# Side-chain replacements in a minibinder against an FKBP-type isomerase

An aspartate set among aromatic and aliphatic side chains marked the binding site on the target, the FKBP-type peptidyl-prolyl cis-trans isomerase from Saccharicrinis aurantiacus. Every structure and binding outcome described here was computed, and none was measured.

Target sequence: MSKTRKISPNEEAEQTMVAMQTALKAKMKALKNFAQDKLEAFEESEELEMGVRIYKESNNYGTKLPNGQTVKVSYQGYLPNGRKIDSGNIVFSIGQKDMIAGFSIGAQALQQGEEATIFIPSSAAYGKSGSGKDIKPYTTLIFDMTLKDIL

Starting binder, 70 residues: QKLSPEERAREGIQKYVEATSNPEKFKKAIEEVLKHEEEDRKAGIIPGMGLFKPDSPRGKKKREEYERRQ

Predicted structure:
Amino acid sequence: MSKTRKISPNEEAEQTMVAMQTALKAKMKALKNFAQDKLEAFEESEELEMGVRIYKESNNYGTKLPNGQTVKVSYQGYLPNGRKIDSGNIVFSIGQKDMIAGFSIGAQALQQGEEATIFIPSSAAYGKSGSGKDIKPYTTLIFDMTLKDIL
Amino acid sequence: QKLSPEERAREGIQKYVEATSNPEKFKKAIEEVLKHEEEDRKAGIIPGMGLFKPDSPRGKKKREEYERRQ
């Protein structure tokens, strides 16, 4: 014969509060690590065009992909505070005019299979105007990207 | 003092790192991030929103989709 016990409303509220506190602490740690890791990567990054900077996880050497080259890129996009604003896989042409210039500048510096962190100043992104409510004026963007395929 | 594009980008990251050393400022910054994550959870991330210029046809389409989902 099994016995079932119901937790009281007070016990349920306490469990919920503890879970929220734990999640907040985990998020604070994650965002602090993000900030430290990205600053370190920025300090070790190399300069590209328009003030774009790249930090490569590998040190492969190669020539810049030409404008017009079709590529497939996997990416995660962030604000400096660690908020993710975009992620996915995209097939596009390097230099495609309907995209922010900094994304193409970063991608064309990669060799196939390379992973990198790309730091895009606002002048190569959304500039003084920003974009909607989520990307304020003069906002730096950070992309982790992988060049999956050169097509 | 006028900052280059690179110096401006670094300043943004460094300010956030410095904020992590002040518990009250950091907690407020986290609350803002959590608020936006909840909004994004309801709407979902729409691939390309951080890539396309807002005045382009695709940028307009992505922005309209995001707003419709909120």

That aspartate, target D86, hydrogen-bonded to the backbone of a long binder loop, which placed its L51 among the nearby hydrophobic residues. Binder helix 1 lay across target L39, F42 and T140, while helix 2 ran past target K27, M28, L31 and R83. Each mutant was made from the best design so far, the incumbent, and compared with it.

## 1. Position 12

Replacement of G with Q at position 12, in helix 1, gave a predicted gain in binding. Glycine had only grazed target P80. Glutamine rested against that proline and hydrogen-bonded to the backbone of target Y138 and to both backbone and side chain of T140. These bonds probably outweighed losses elsewhere, including a salt bridge from binder R63 to target D134. The mutant became the incumbent.

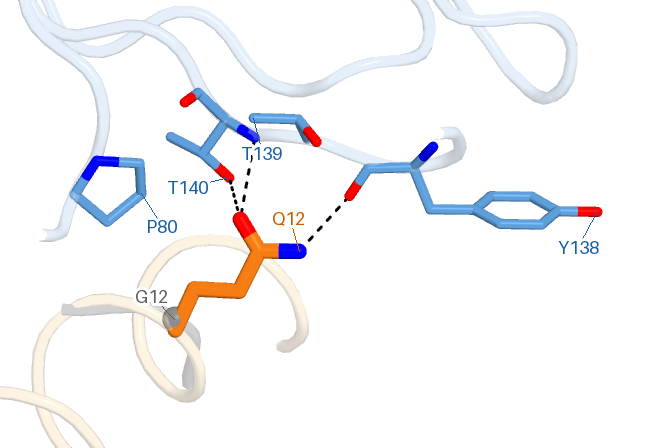
G to Q at position 12, with the old side chain gray, the new one orange, and target P80, Y138, T139 and T140 blue. Each close-up shows one of several predicted models, with close polar atoms joined by dashes; a bond that most other predictions lack is treated as absent in the text.

## 2. Position 16

Y to A at position 16 left predicted affinity about the same. The helix 1 tyrosine had contacted target A35 and N81 and hydrogen-bonded to the N81 backbone, whereas alanine scarcely reached either. Those contacts apparently added little net benefit. The incumbent kept its tyrosine.

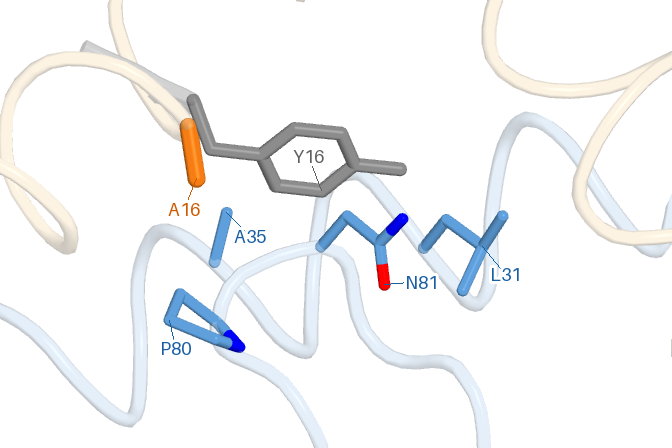
Y to A at position 16, beside target L31, A35, P80 and N81.

## 3. Positions 20 and 47

With T to I at position 20 and P to L at position 47, the mutant was predicted to bind far worse. The helix 1 threonine had leaned on target K32, and the loop proline had brushed target Y75, D86 and S87. The mutant could not be placed reliably on the target, so neither bulkier side chain could be singled out. Both were dropped.

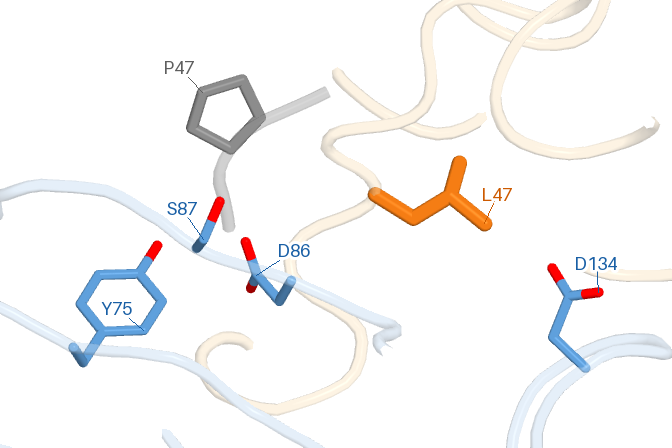
P to L at position 47, with the mutant laid onto the earlier design's pose near target Y75, D86 and S87.

## 4. Position 50

Predicted affinity increased with G to I at position 50, in the loop. Glycine had offered only backbone hydrogen bonds, to target D86 and Y126. Isoleucine kept the D86 bond, gave up the other, and settled against target G77, I85, D86, I135, L141 and F143. Filling this largely hydrophobic pocket was the likely source of the gain. The replacement joined Q12 in the incumbent.

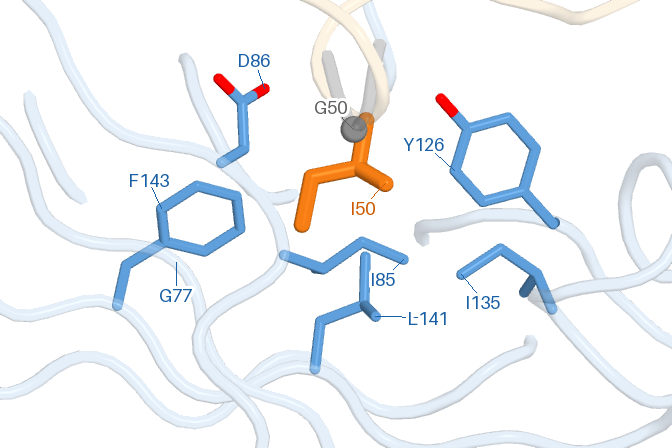
G to I at position 50, among target G77, I85, D86, Y126, I135, L141 and F143.

## 5. Positions 9 and 13

A to H at position 9, together with I to W at position 13, brought a large predicted loss. On helix 1, histidine retained alanine's contacts with target F42 and T140 and added F119 and P121. Tryptophan still met target F119 and I142 but traded L39 and F42 for F34 and K38. The rings may have been too bulky for this surface, although their effects were not separated. Neither was kept.

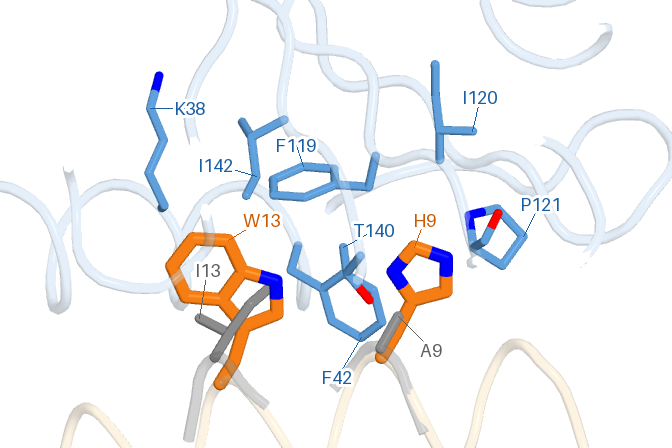
A to H at position 9 and I to W at position 13, near target K38, F42, F119, P121, T140 and I142.

## 6. Position 51

The mutant carrying L to G at position 51 was predicted to bind far more weakly. Leucine had nestled against target Y75, I90, F103 and F143, with its backbone bonded to I100 and Y126. With glycine, no dependable bound arrangement emerged, suggesting that the leucine anchored the loop. The incumbent stood.

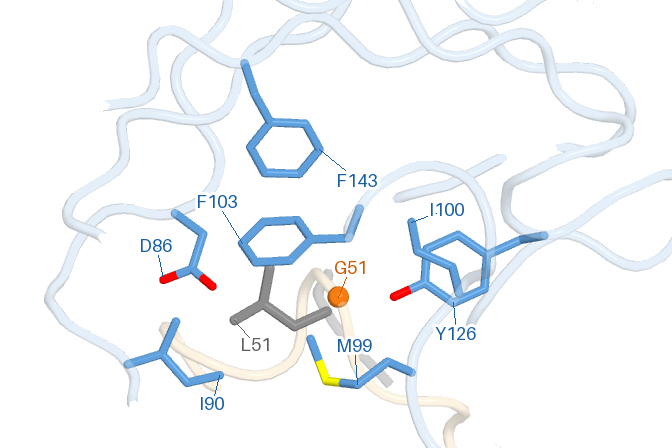
L to G at position 51, among target I90, I100, F103, Y126 and F143.

## 7. Position 9

A to G at position 9 decreased predicted affinity and was discarded. Alanine's methyl group had fitted against target F42 and T140, which glycine hardly touched. Losing this small hydrophobic contact, along with glycine's lower tendency to form a helix, could explain the result.

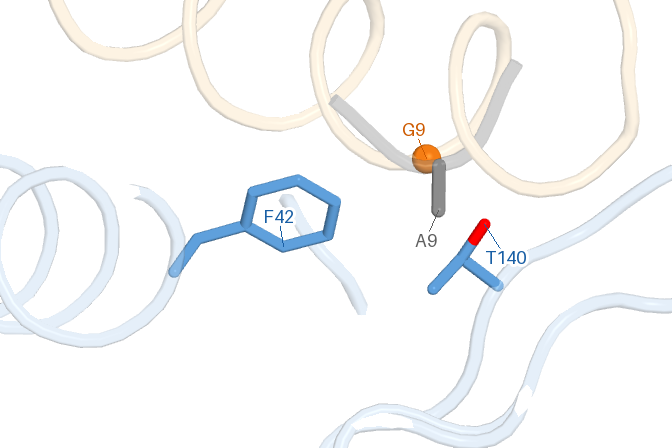
A to G at position 9, beside target F42 and T140.

## 8. Positions 37 and 47

A large predicted loss followed E to R at position 37 combined with P to A at position 47. The helix 2 glutamate had formed a salt bridge with target K27, while arginine found no stable partner. Alanine, like proline, only skimmed target Y75, D86 and S87. Charge reversal beside a lysine was the more plausible cause, but it was not tested alone. The incumbent was unchanged.

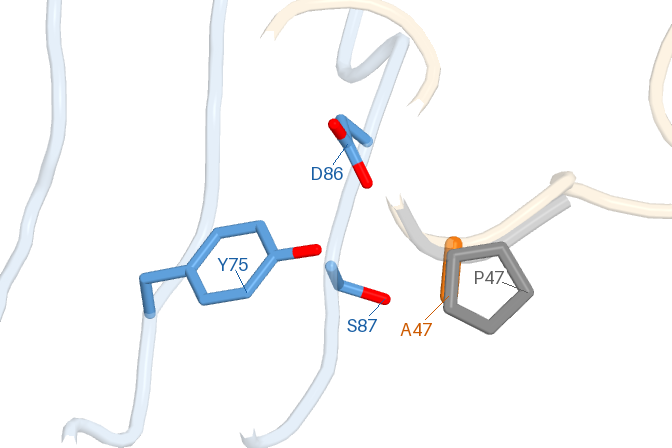
P to A at position 47, near target Y75, D86 and S87.

## 9. Position 48

With G to S at position 48, the binder was predicted to bind far worse. The glycine backbone had hydrogen-bonded to target Y75 and D86. Serine held no lasting contact, and binder I45 and M49 also lost interactions with target D86. The loop may have required a backbone shape or a close approach available only to glycine, which was retained.

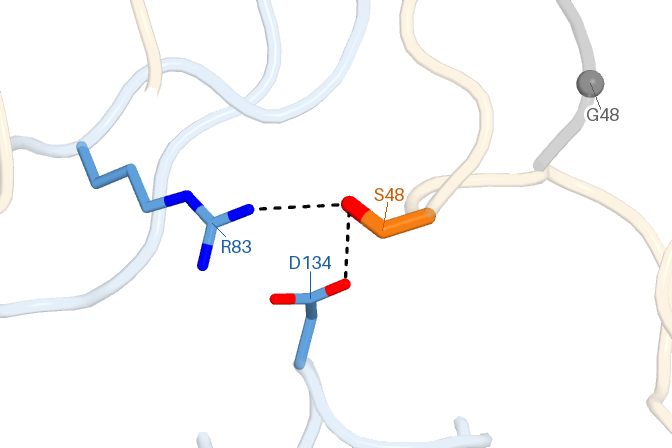
G to S at position 48, with the old binder laid onto the new pose near target R83 and D134.

## 10. Position 36

H to D at position 36, in helix 2, produced a predicted loss. Aspartate lay against target R83, as histidine had, and added a salt bridge to it. However, binder Y16, I45 and Y66 lost their packing with target P80, D86 and D134, respectively. The new charge pair apparently did not offset these wider changes, and histidine stayed.

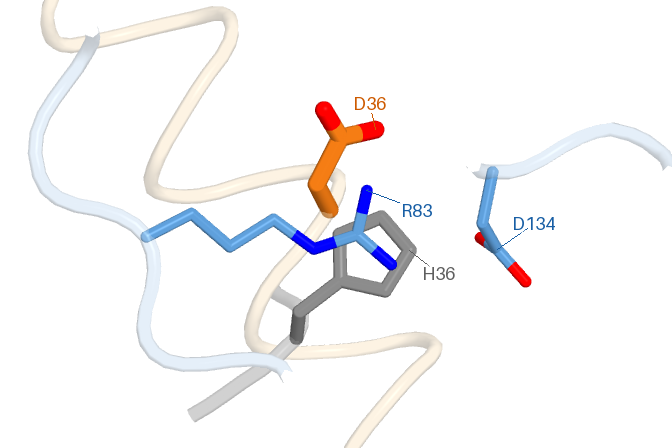
H to D at position 36, beside target R83 and D134.

## 11. Positions 20 and 47

The mutant with T to S at position 20 and P to S at position 47 was predicted to bind more tightly. Binder S20 preserved threonine's contact with target K32. Where proline had made only glancing contact, binder S47 hydrogen-bonded to target Y75 and the backbone of S87. A small hydroxyl side chain plausibly suited this polar edge, though the gain could be assigned only to the pair. Both replacements entered the incumbent.

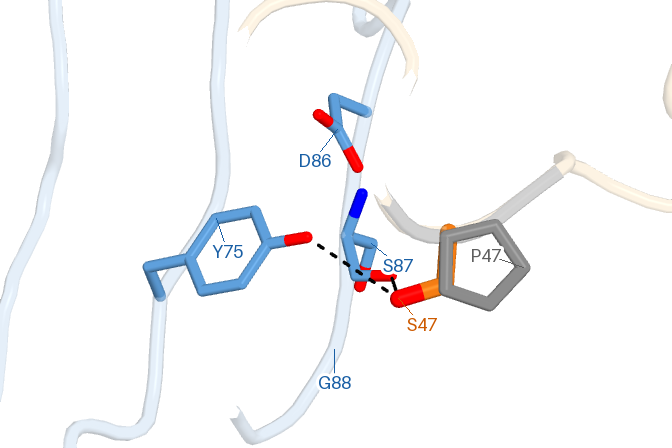
P to S at position 47, near target Y75, D86, S87 and G88.

## 12. Position 30

Predicted affinity decreased sharply with I to L at position 30, in helix 2. Leucine kept isoleucine's contacts with target M28 and L31 and also reached L24 and K27. Meanwhile, binder K27 lost its packing with target M28, and binder E37 its packing with target K27. Different branching may have shifted the helices, but the contacts did not explain so large a loss. Isoleucine remained.

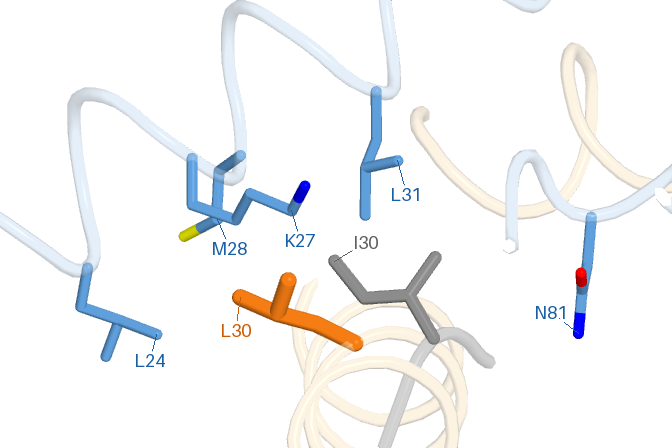
I to L at position 30, among target L24, K27, M28 and L31.

## 13. Positions 51 and 53

L to V at position 51 and K to M at position 53 together gave a predicted loss. The shorter valine still met target Y75, F103 and F143 but exchanged I90 for M99. Methionine kept the backbone bond to target D98 and gained contacts with I100 and Y126, while lysine's hydrogen bond to the K97 backbone disappeared. Either poorer pocket filling or the missing bond could have been responsible. Neither loop replacement was adopted.

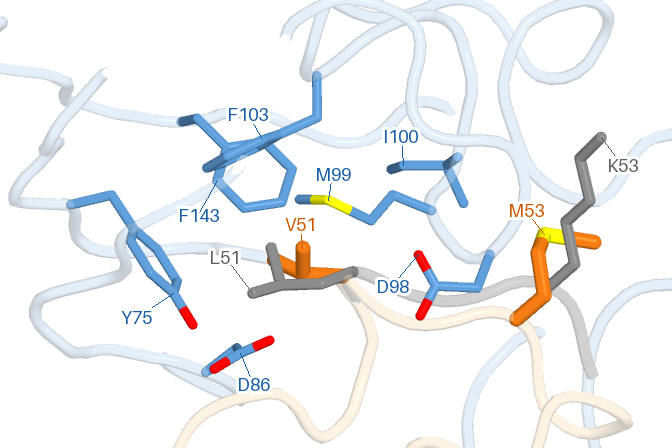
L to V at position 51 and K to M at position 53, near target Y75, D98, M99, I100, F103 and F143.

## 14. Position 34

After L to Y at position 34, the binder was predicted to bind more weakly. The helix 2 leucine had rested on target K27, whereas tyrosine contacted target A23 and L24 instead. The aliphatic stem of the lysine may have been better matched by leucine, which the incumbent kept.

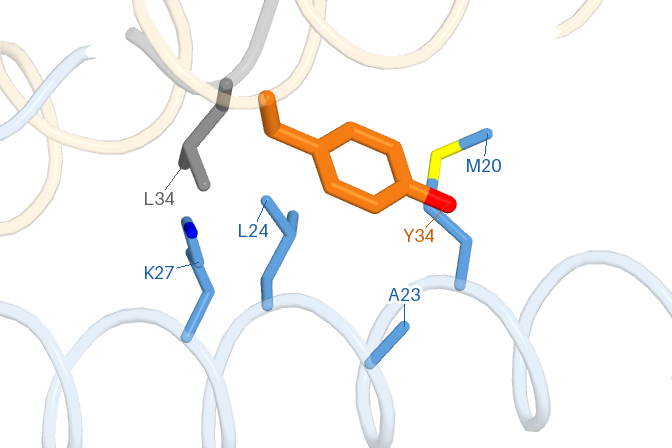
L to Y at position 34, beside target M20, A23, L24 and K27.

## 15. Positions 30 and 36

Combining I to L at position 30 with H to G at position 36 decreased predicted affinity. Leucine stayed on target M28 but left L31 for L24. Glycine forfeited histidine's hydrogen bond and packing with target R83, although binder D40 gained a salt bridge there. The loss was smaller than with the leucine alone, so no separate penalty could be assigned to glycine. The pair was set aside.

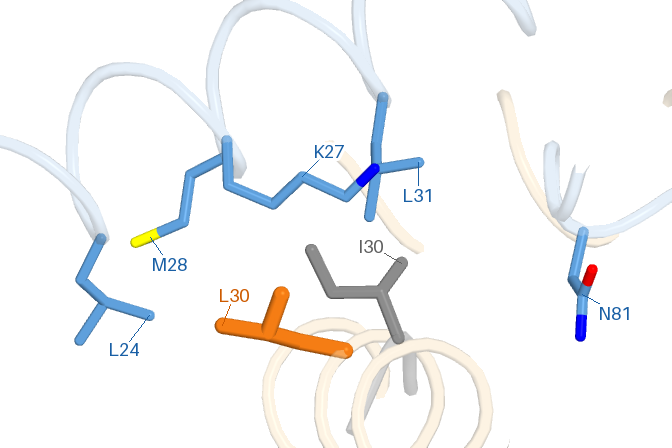
I to L at position 30, near target L24, K27, M28, L31 and N81.

## 16. Position 49

M to K at position 49, in the loop, caused a large predicted loss. Lysine kept the backbone bond to target D86 but lacked methionine's packing against it. It formed a salt bridge with target D134 while also approaching the positively charged R83, which lost its hydrogen bond to binder H36. Repulsion and poorer packing probably outweighed the new charge pair. Methionine was retained.

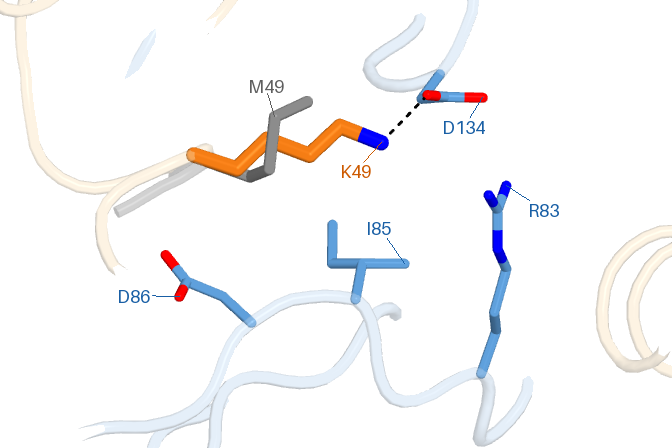
M to K at position 49, among target R83, I85, D86 and D134.

## 17. Positions 30 and 49

The mutant with I to L at position 30 and M to R at position 49 was predicted to bind worse. Leucine touched target K27 and M28 but no longer L31. Arginine, like lysine, paired with target D134, sat near R83 and lost the packing against D86; it also hydrogen-bonded to the I85 backbone. The loss was milder than with the leucine alone, so arginine's own effect remained uncertain. Neither replacement was carried forward.

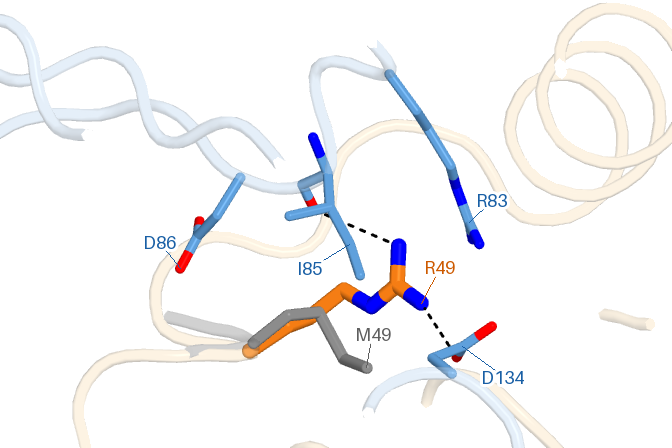
M to R at position 49, among target R83, I85, D86 and D134.

## 18. Position 54

P to Y at position 54 led to a predicted loss and was not kept. The loop proline had lain against target Y126, but tyrosine made only faint contact with Y126, S131 and G132. Helix 2 also lost interactions with target K27 and R83. Proline's compact, rigid ring may have both fitted the aromatic surface and shaped the loop.

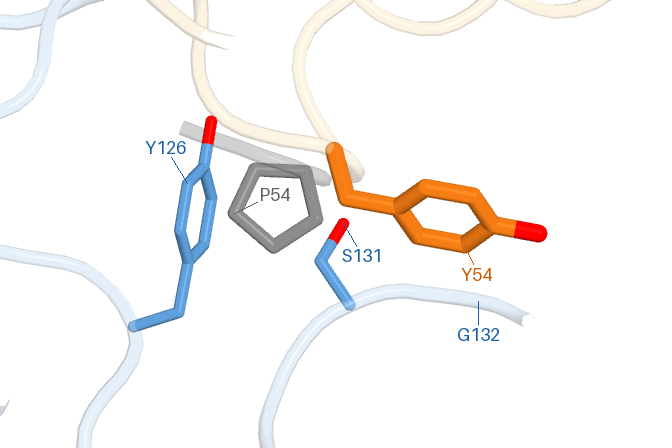
P to Y at position 54, beside target Y126, S131 and G132.

## The final design and what the predictions favored

The best design overall was mutant 11, which was predicted to bind far better than the starting binder and had a confidently modelled interface. It carried G to Q at position 12, T to S at position 20, P to S at position 47 and G to I at position 50.

Final sequence: QKLSPEERAREQIQKYVEASSNPEKFKKAIEEVLKHEEEDRKAGIISGMILFKPDSPRGKKKREEYERRQ

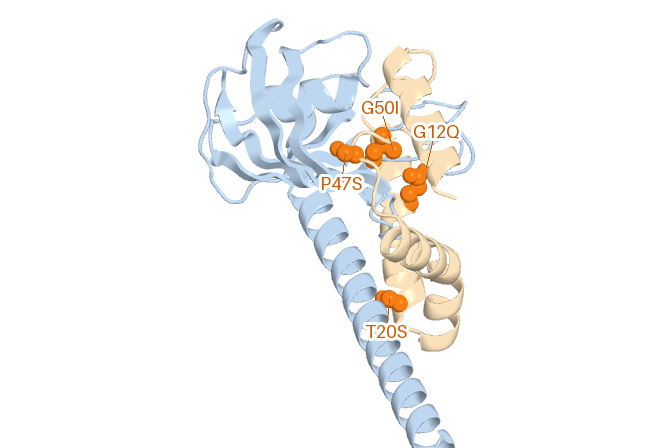
The whole final complex, with the target pale blue, the binder pale orange, and side chains that differ from the start as orange spheres.

The predictions favored a binder loop that offered its backbone to target D86 and aliphatic side chains to the pocket around target F143. This meant glycine at position 48, isoleucine at 50 and leucine at 51, supported by uncharged methionine at 49 and proline at 54. Serine at 47, facing target Y75 and S87, was favored in combination with serine at 20.

On helix 1, the preferred set was alanine at 9 and isoleucine at 13 against target F42, with glutamine at 12 reaching the backbone of target Y138 and T140. The aromatic ring at 16 appeared dispensable. On helix 2, the predictions favored isoleucine at 30 against target M28 and L31, leucine at 34 and glutamate at 37 beside target K27, and histidine at 36 against target R83. The evidence for positions 13 and 37 came only from paired replacements.

The clearest things to avoid, by these predictions, were adding a side chain at 48, removing the one at 51, lysine at 49, leucine at 30, and bulky rings at 9 and 13 together. An added salt bridge or wider packing did not ensure a predicted gain when existing interactions were lost in exchange.